Mutations in a nanobody directed at a DUF4183 domain

The starting design is a 113-residue nanobody (VHH) that lies mainly against the β-strands of a DUF4183 domain-containing protein from Bacillales. All structures and binding effects here are predictions from computer-generated interfaces, not measurements. Numbering is sequential along each chain.

Target: MAEKTFVNNSPATLQMTIFIRQGNEPFNQDGTVSFTLNPGESLLVSFGDPQNMFLNGLLLFTIFNGDLYSKIQFVTVASSELDNLLNINNTITITKTNTDYVISGSNV

Starting design: QVQLQESGGGLVQAGGSLRLSCAASGNTSDIIALGWYRQAPGKEREFVAAIQIFGITLYADSVKGRFTISRDNAKNTVYLQMNSLKPEDTAVYYCASSNPRYWGQGTQVTVSS

Backbone model:
């Protein structure tokens, strides 16, 4: 079982879906986990199993400036910037800018 | 390359119910979310409700508890069940996708007092 902390550093409620990798190869999918992050909330999320401990991506579903907003980011290349962001870091933070939601990673 | 077709609009008494449908056709594989906006005469278009491909929903505060969005994957169709309707809900209701953004033609909902 893998664990990762997701932090909502924005004023909006975020409906999150994460995509679980099957094994080590980014092409293979092992299902999804969905959860809600209220403004300012941090949530420790458990996912996968000993053979399926990596993420392939995420879907952010929320409201931006009064409009429906969705953003999907999906790993297509092993060791890409997104692959490293999602899979080297124990904490993923979502921040709202004037123009978008931005995803960053850290270790705490 | 995506067509969205609304149906189910009409005239209803305050406190009544209507169910809107939005059927999607064409190259729908890129559609992550479908939902509803509405526009009353002389007002800006506003978000109502949406549902994403895994069934997670969003609602505007003004409709929470009264409206329910759902989808039927077999029919590629999204529904908006509107209960406890108020005259303030009178508008043209548009089906829309999130990204890329496509729009339907709209269906009129009129709630009489």

In CDR1, Ile32 rests on target Leu59 and Ile72, and Ala33 on target Phe61. CDR2 runs from Ala50, against target Leu68, through Gln52, Phe54 and Ile56 to Leu58, covering target Gln15, Thr17, Phe19, Phe61 and their neighbors. Framework Phe47 meets target Ile63 and Leu68, while framework Tyr37 and CDR3 Ser98 hydrogen-bond to the target's Asp67–Ser70 stretch. Each mutant is built on, and compared with, the best design so far, called the incumbent. Mutations always refer to the nanobody.

The first mutant combines Gln52→Met in CDR2 with Arg101→Lys in CDR3, and the modelled interface deteriorates sharply. Gln52 hydrogen-bonds to target Thr17 and lies against Phe61, whereas Arg101 only grazes target Leu68. The mutant has no reliable docked arrangement, so neither mutation can be singled out. The starting design remains the incumbent.

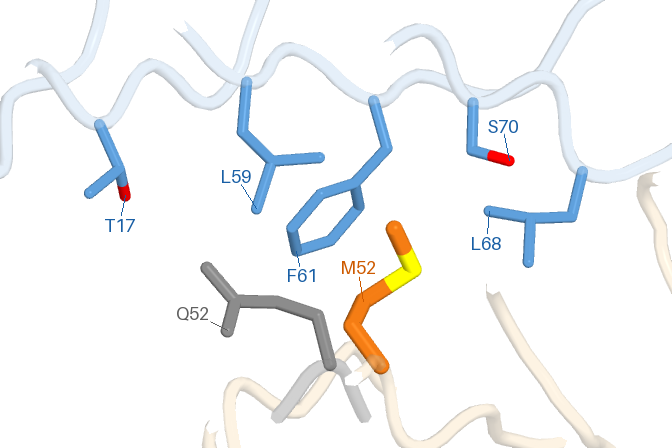
Gln52→Met near target Thr17, Leu59 and Phe61, with the old side chain gray, the new one orange and target residues blue. The close-ups each come from a single predicted structure, whose polar contacts are dashed; the discussion ignores those that don't recur across predictions.

Thr57→Phe, in CDR2, is computed to be unfavorable and is dropped. Both side chains merely brush target Gln15 and Phe61, so the ring finds no new surface to bury. Nanobody Asn99 gains a hydrogen bond to target Ser70, and the contacts leave the decline unexplained.

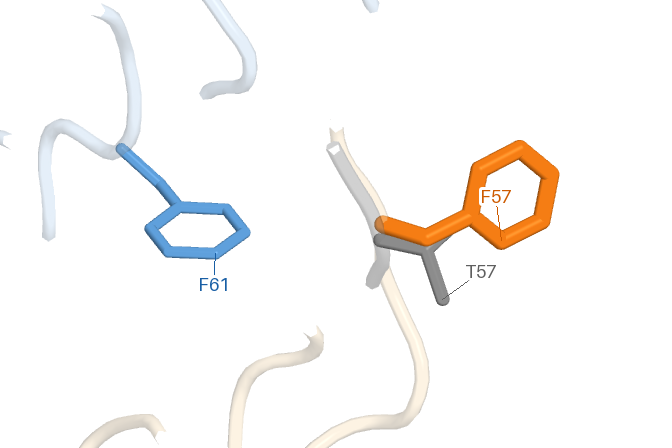
Thr57→Phe beside target Phe61.

With Ala50→Trp and Ile56→Tyr, both in CDR2, predicted affinity decreases steeply. Ala50 sits against target Leu68, and Ile56 against target Gln15 and Ser34. Large aromatics may crowd these sites, but the model cannot place the mutant with confidence, and the incumbent stands.

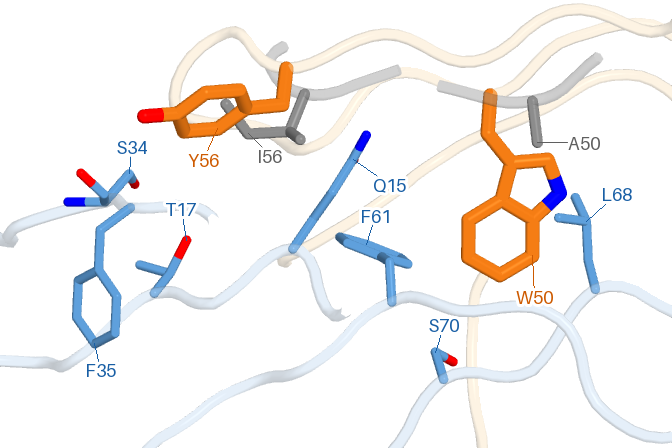
Ile56→Tyr and Ala50→Trp among target Gln15, Ser34, Phe61 and Leu68.

Ile51→Val with Gln52→Asn shortens two adjacent CDR2 side chains, and the modelled interface improves. Position 51 remains at the fringe of target Phe61. Asn52 keeps the packing on that ring but gives up the hydrogen bond to target Thr17, which therefore appears dispensable. Elsewhere, nanobody Asn99 bonds to the backbone of target Ser70, and Ile56 leaves target Ser34. The mutations' separate effects are unknown, and both pass into the new incumbent.

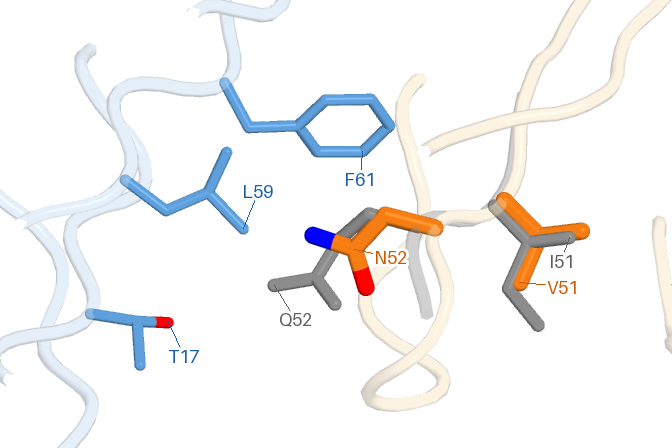
Gln52→Asn and Ile51→Val near target Thr17, Leu59 and Phe61.

The pair Ala50→Val and Leu58→Tyr is computed to be strongly unfavorable and is discarded. In the incumbent, Ala50 contacts target Leu68, and Leu58 contacts target Phe61 and Thr62. Both replacements add bulk within this patch, which may prevent close approach, although no dependable pose is available to show it.

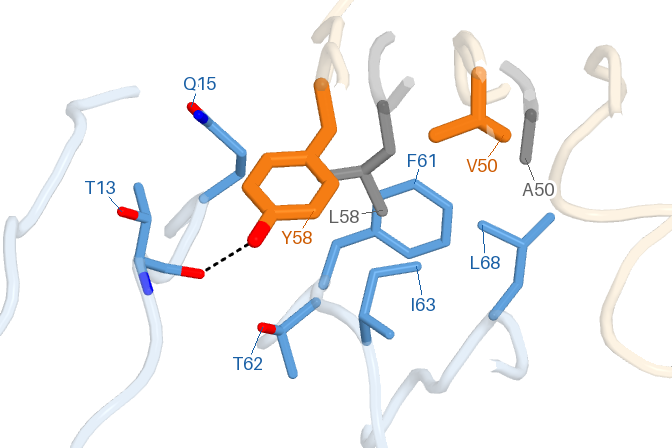
Leu58→Tyr and Ala50→Val with target Phe61, Thr62, Ile63 and Leu68.

Predicted affinity decreases greatly for Leu58→His with Ser98→Asp, and neither is kept. His58 retains target Phe61 and Thr62, reaches Gln15 and hydrogen-bonds to the Phe61 backbone. Asp98 stays on target Leu68, adds Tyr69 and bonds to both the backbone and side chain of Ser70. The richer contacts do not account for the result. Stripping water from an imidazole and a carboxylate may cost more than their bonds return.

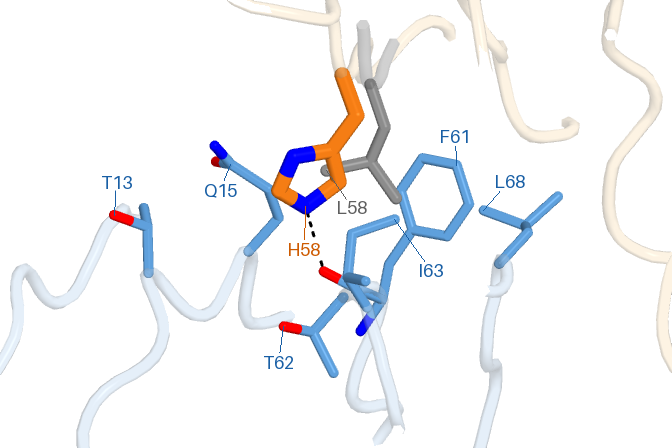
Leu58→His near target Gln15, Phe61 and Thr62.

When Leu58→Phe accompanies Ser98→Thr, the modelled interface deteriorates markedly. Leu58 on target Phe61 and Thr62 gives way to a rigid ring, and Ser98 on target Leu68 acquires a methyl branch. With no trustworthy pose, the cause is unresolved, and the incumbent is unchanged.

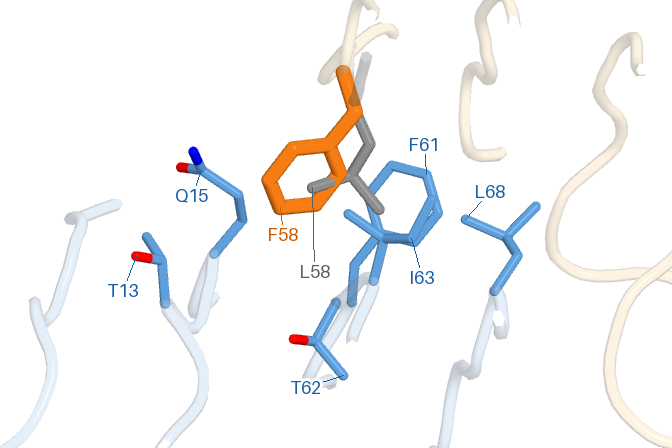
Leu58→Phe among target Phe61, Thr62 and Ile63.

Ile32→Val with Asn52→Ser produces a large decrease in predicted affinity and is set aside. Val32 still touches target Leu59 but no longer reaches Ile72. Ser52 stays on target Phe61, which nanobody Ala50 now also contacts. Trimming both side chains may leave the interface underfilled, though their contributions cannot be separated.

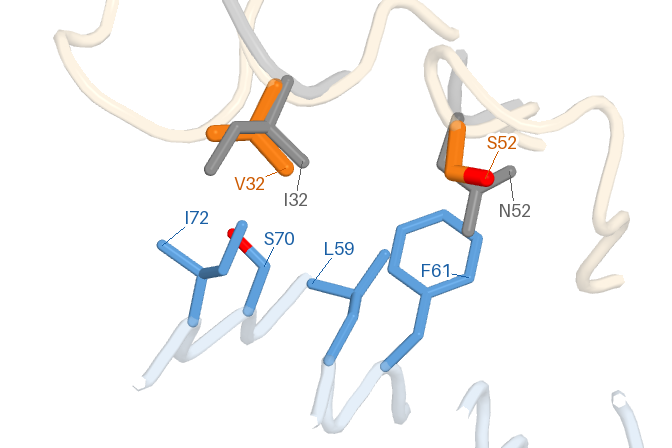
Ile32→Val and Asn52→Ser with target Leu59, Phe61 and Ile72.

For Arg101→Gln alone, the modelled interface deteriorates, so arginine stays. Arg101 lightly touches target Asp67 and Leu68, whereas Gln101 makes no persistent contact. Nanobody Leu58 gains target Gln15, but Ile32 loses target Ile72. Removing a positive charge near Asp67 may contribute, since electrostatic attraction does not require tight packing.

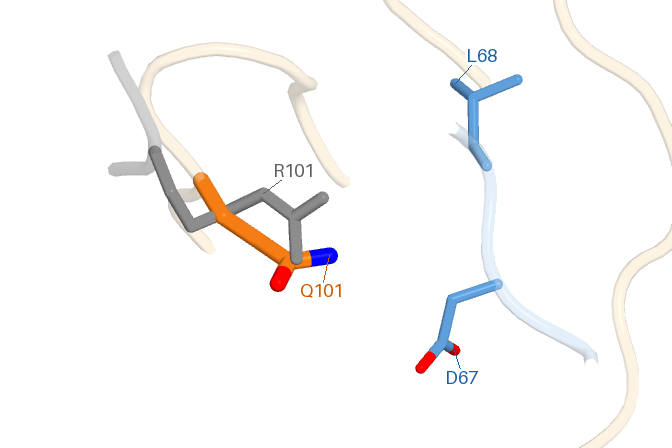
Arg101→Gln beside target Asp67 and Leu68.

Asn52→Gln with Leu58→Ser is computed to be unfavorable and is not adopted. The restored Gln52 touches target Leu59 as well as Phe61, while the small, polar Ser58 keeps Phe61 but loses Thr62. Nanobody Ala33 and Ala50 gain target Leu68 and Phe61, respectively, and the Thr57 backbone bonds to target Gln15. These additions may not replace leucine's nonpolar bulk, although reversing the earlier change at 52 could also matter.

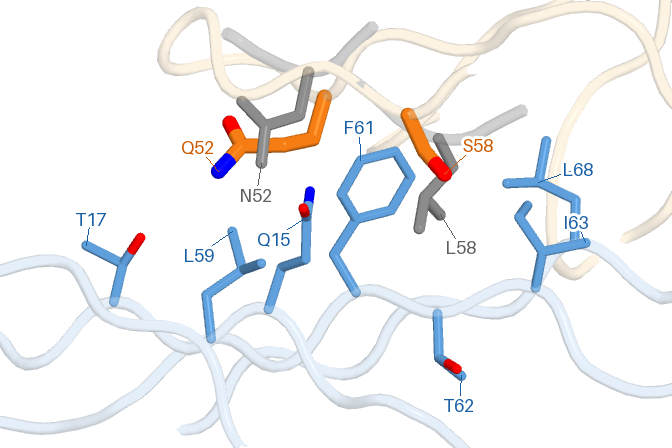
Leu58→Ser and Asn52→Gln near target Leu59, Phe61 and Thr62.

Combining Thr57→Gly with Leu58→Phe decreases predicted affinity substantially, and the incumbent holds. Gly57 loses threonine's faint contact with target Gln15 and Phe61. Phe58 extends beyond target Phe61 and Thr62 to Thr13 and Ile63, but nanobody Ile56 comes off Phe61. A larger ring next to a flexible glycine may disturb how CDR2 sits.

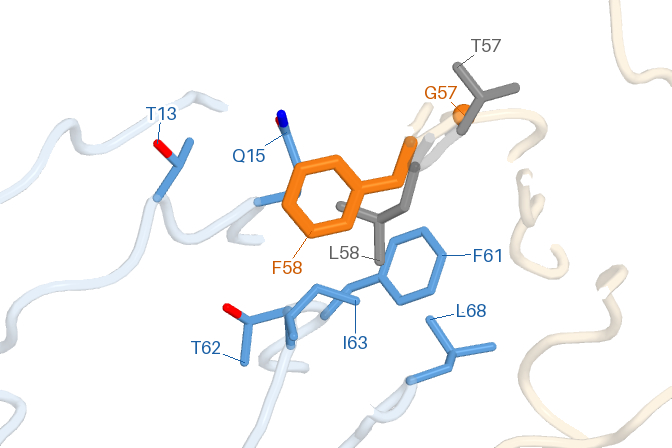
Leu58→Phe and Thr57→Gly with target Thr13, Phe61, Thr62 and Ile63.

With Phe54→Leu, in CDR2, predicted affinity increases. Leu54 preserves the packing on target Thr17, Phe19 and Leu59, relinquishing only target Thr32. Nanobody Ala50 gains target Phe61, and Leu58 gains target Gln15. The smaller, still hydrophobic side chain plausibly lets CDR2 settle more closely. This mutant becomes the incumbent.

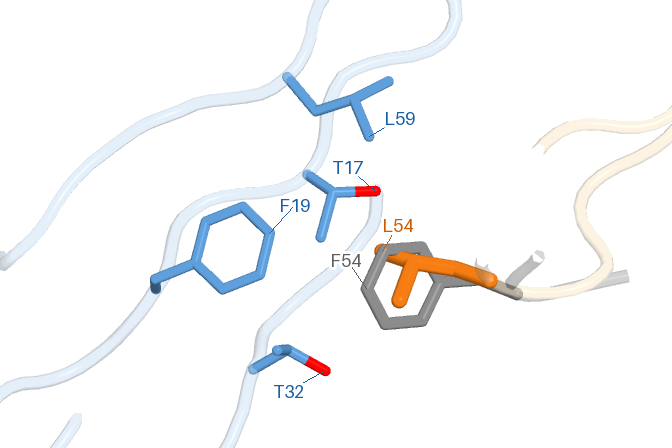
Phe54→Leu among target Thr17, Phe19, Thr32 and Leu59.

Ala50→Trp with Asn52→Ile is computed to be highly unfavorable and goes no further. Ala50 fits against target Phe61 and Leu68, and Asn52 also lies on Phe61. Again no credible pose emerges, as with each enlargement at position 50. That pattern suggests limited room, although another mutation is present every time.

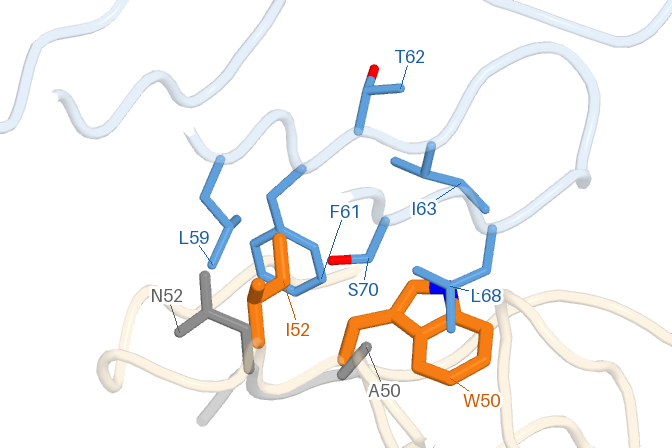
Ala50→Trp and Asn52→Ile, overlaid on the incumbent's pose, near target Phe61 and Leu68.

Leu58→Tyr on its own makes the modelled interface deteriorate severely, and leucine is retained. Leu58 spans target Gln15, Phe61, Thr62 and Ile63, and Tyr58 keeps all but Thr62. Here the penalty belongs to position 58 alone. Together with the His, Phe and Ser mutants, it suggests that this site suits a branched, nonpolar side chain of moderate size.

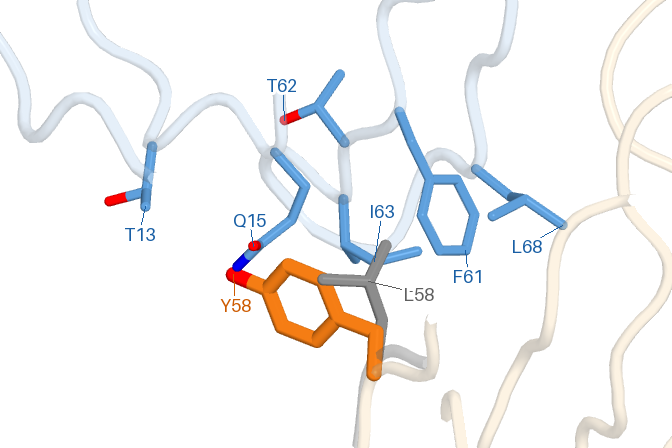
Leu58→Tyr with target Gln15, Phe61, Thr62 and Ile63.

Ile32→Thr with the CDR3 mutation Pro100→Asn is computed to be favorable. Thr32 gives up isoleucine's contact with target Leu59, keeps Ile72 and turns packing on Ser70 into hydrogen bonds with its backbone and side chain. Pro100 has no lasting target contact, whereas Asn100 bonds to the backbone of target Leu68. Nanobody Arg101 loses its own bond to that backbone, and Ser98 leaves target Tyr69. Well-placed neutral polar groups seem to suit this strand, though either mutation could supply the gain. Both enter the incumbent.

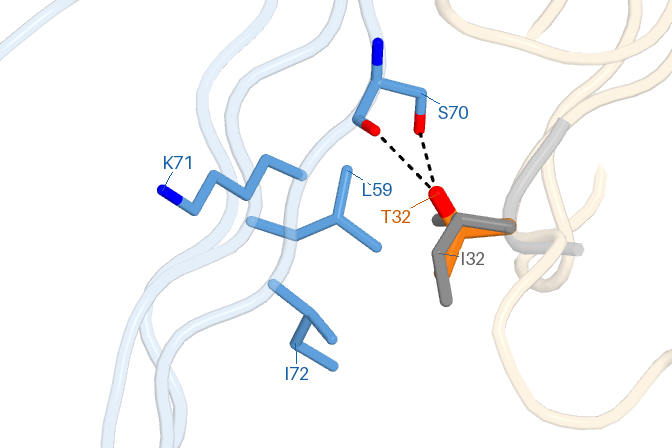
Ile32→Thr near target Leu59, Ser70 and Ile72.

On introducing Leu54→Tyr and Asn100→Val, predicted affinity decreases sharply, and the incumbent is retained. Tyr54 touches target Phe19 and Leu59 but not Thr17. Val100, whose side chain cannot hydrogen-bond, rests on target Asp67, and the Leu68 backbone bond disappears. Nanobody Thr32 also loses target Ile72 and its bond to the Ser70 backbone, while Leu58 loses target Ile63. The fit appears to loosen broadly, and either mutation may be responsible.

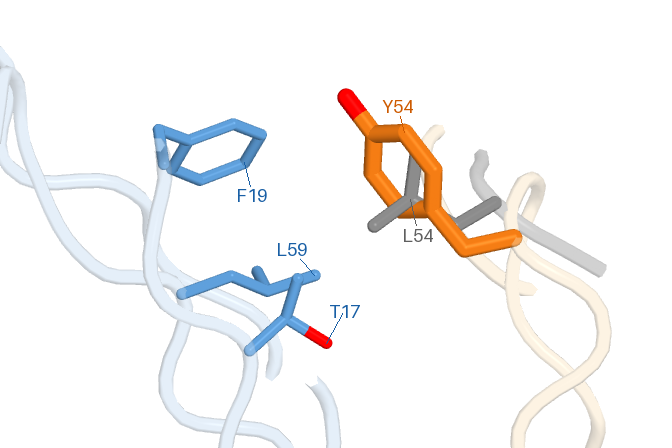
Leu54→Tyr beside target Thr17, Phe19 and Leu59.

The best design overall carries Ile32→Thr, Ile51→Val, Gln52→Asn, Phe54→Leu and Pro100→Asn. Its modelled interface is confidently placed and much improved over the start.

Final design: QVQLQESGGGLVQAGGSLRLSCAASGNTSDITALGWYRQAPGKEREFVAAVNILGITLYADSVKGRFTISRDNAKNTVYLQMNSLKPEDTAVYYCASSNNRYWGQGTQVTVSS

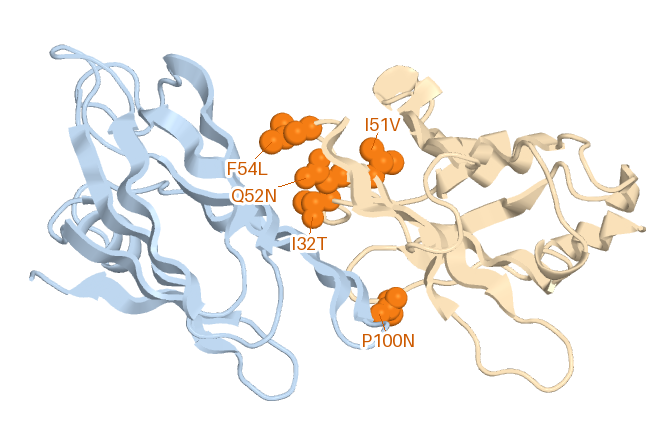
The final complex, with the target pale blue, the nanobody pale orange and side chains that differ from the start as orange spheres.

The predictions favor compact side chains over the target's hydrophobic strand surface. Around target Phe61, the nanobody uses alanines at 33 and 50, Asn52, Ile56 and Leu58. Leucine is also preferred at 54, against target Thr17, Phe19 and Leu59. Ile53 adds contact with target Leu59, and framework Phe47 with target Ile63.

Along target Gly66–Ile72, the predictions favor neutral hydrogen-bonding groups, largely directed at the backbone. Nanobody Thr32 and Asn99 engage target Ser70, with Ser98 packed alongside, while Tyr37, Asn99 and Asn100 bond to the target Leu68 backbone. Arginine is preferred to glutamine at 101, near target Asp67.

The clearest changes to avoid are aromatics at 54, 57 and 58. Added bulk at 50, serine at 52 or 58, aspartate at 98 and valine at 32 or 100 are also disfavored, though only on the evidence of paired mutations. Additional contacts alone do not ensure higher predicted affinity.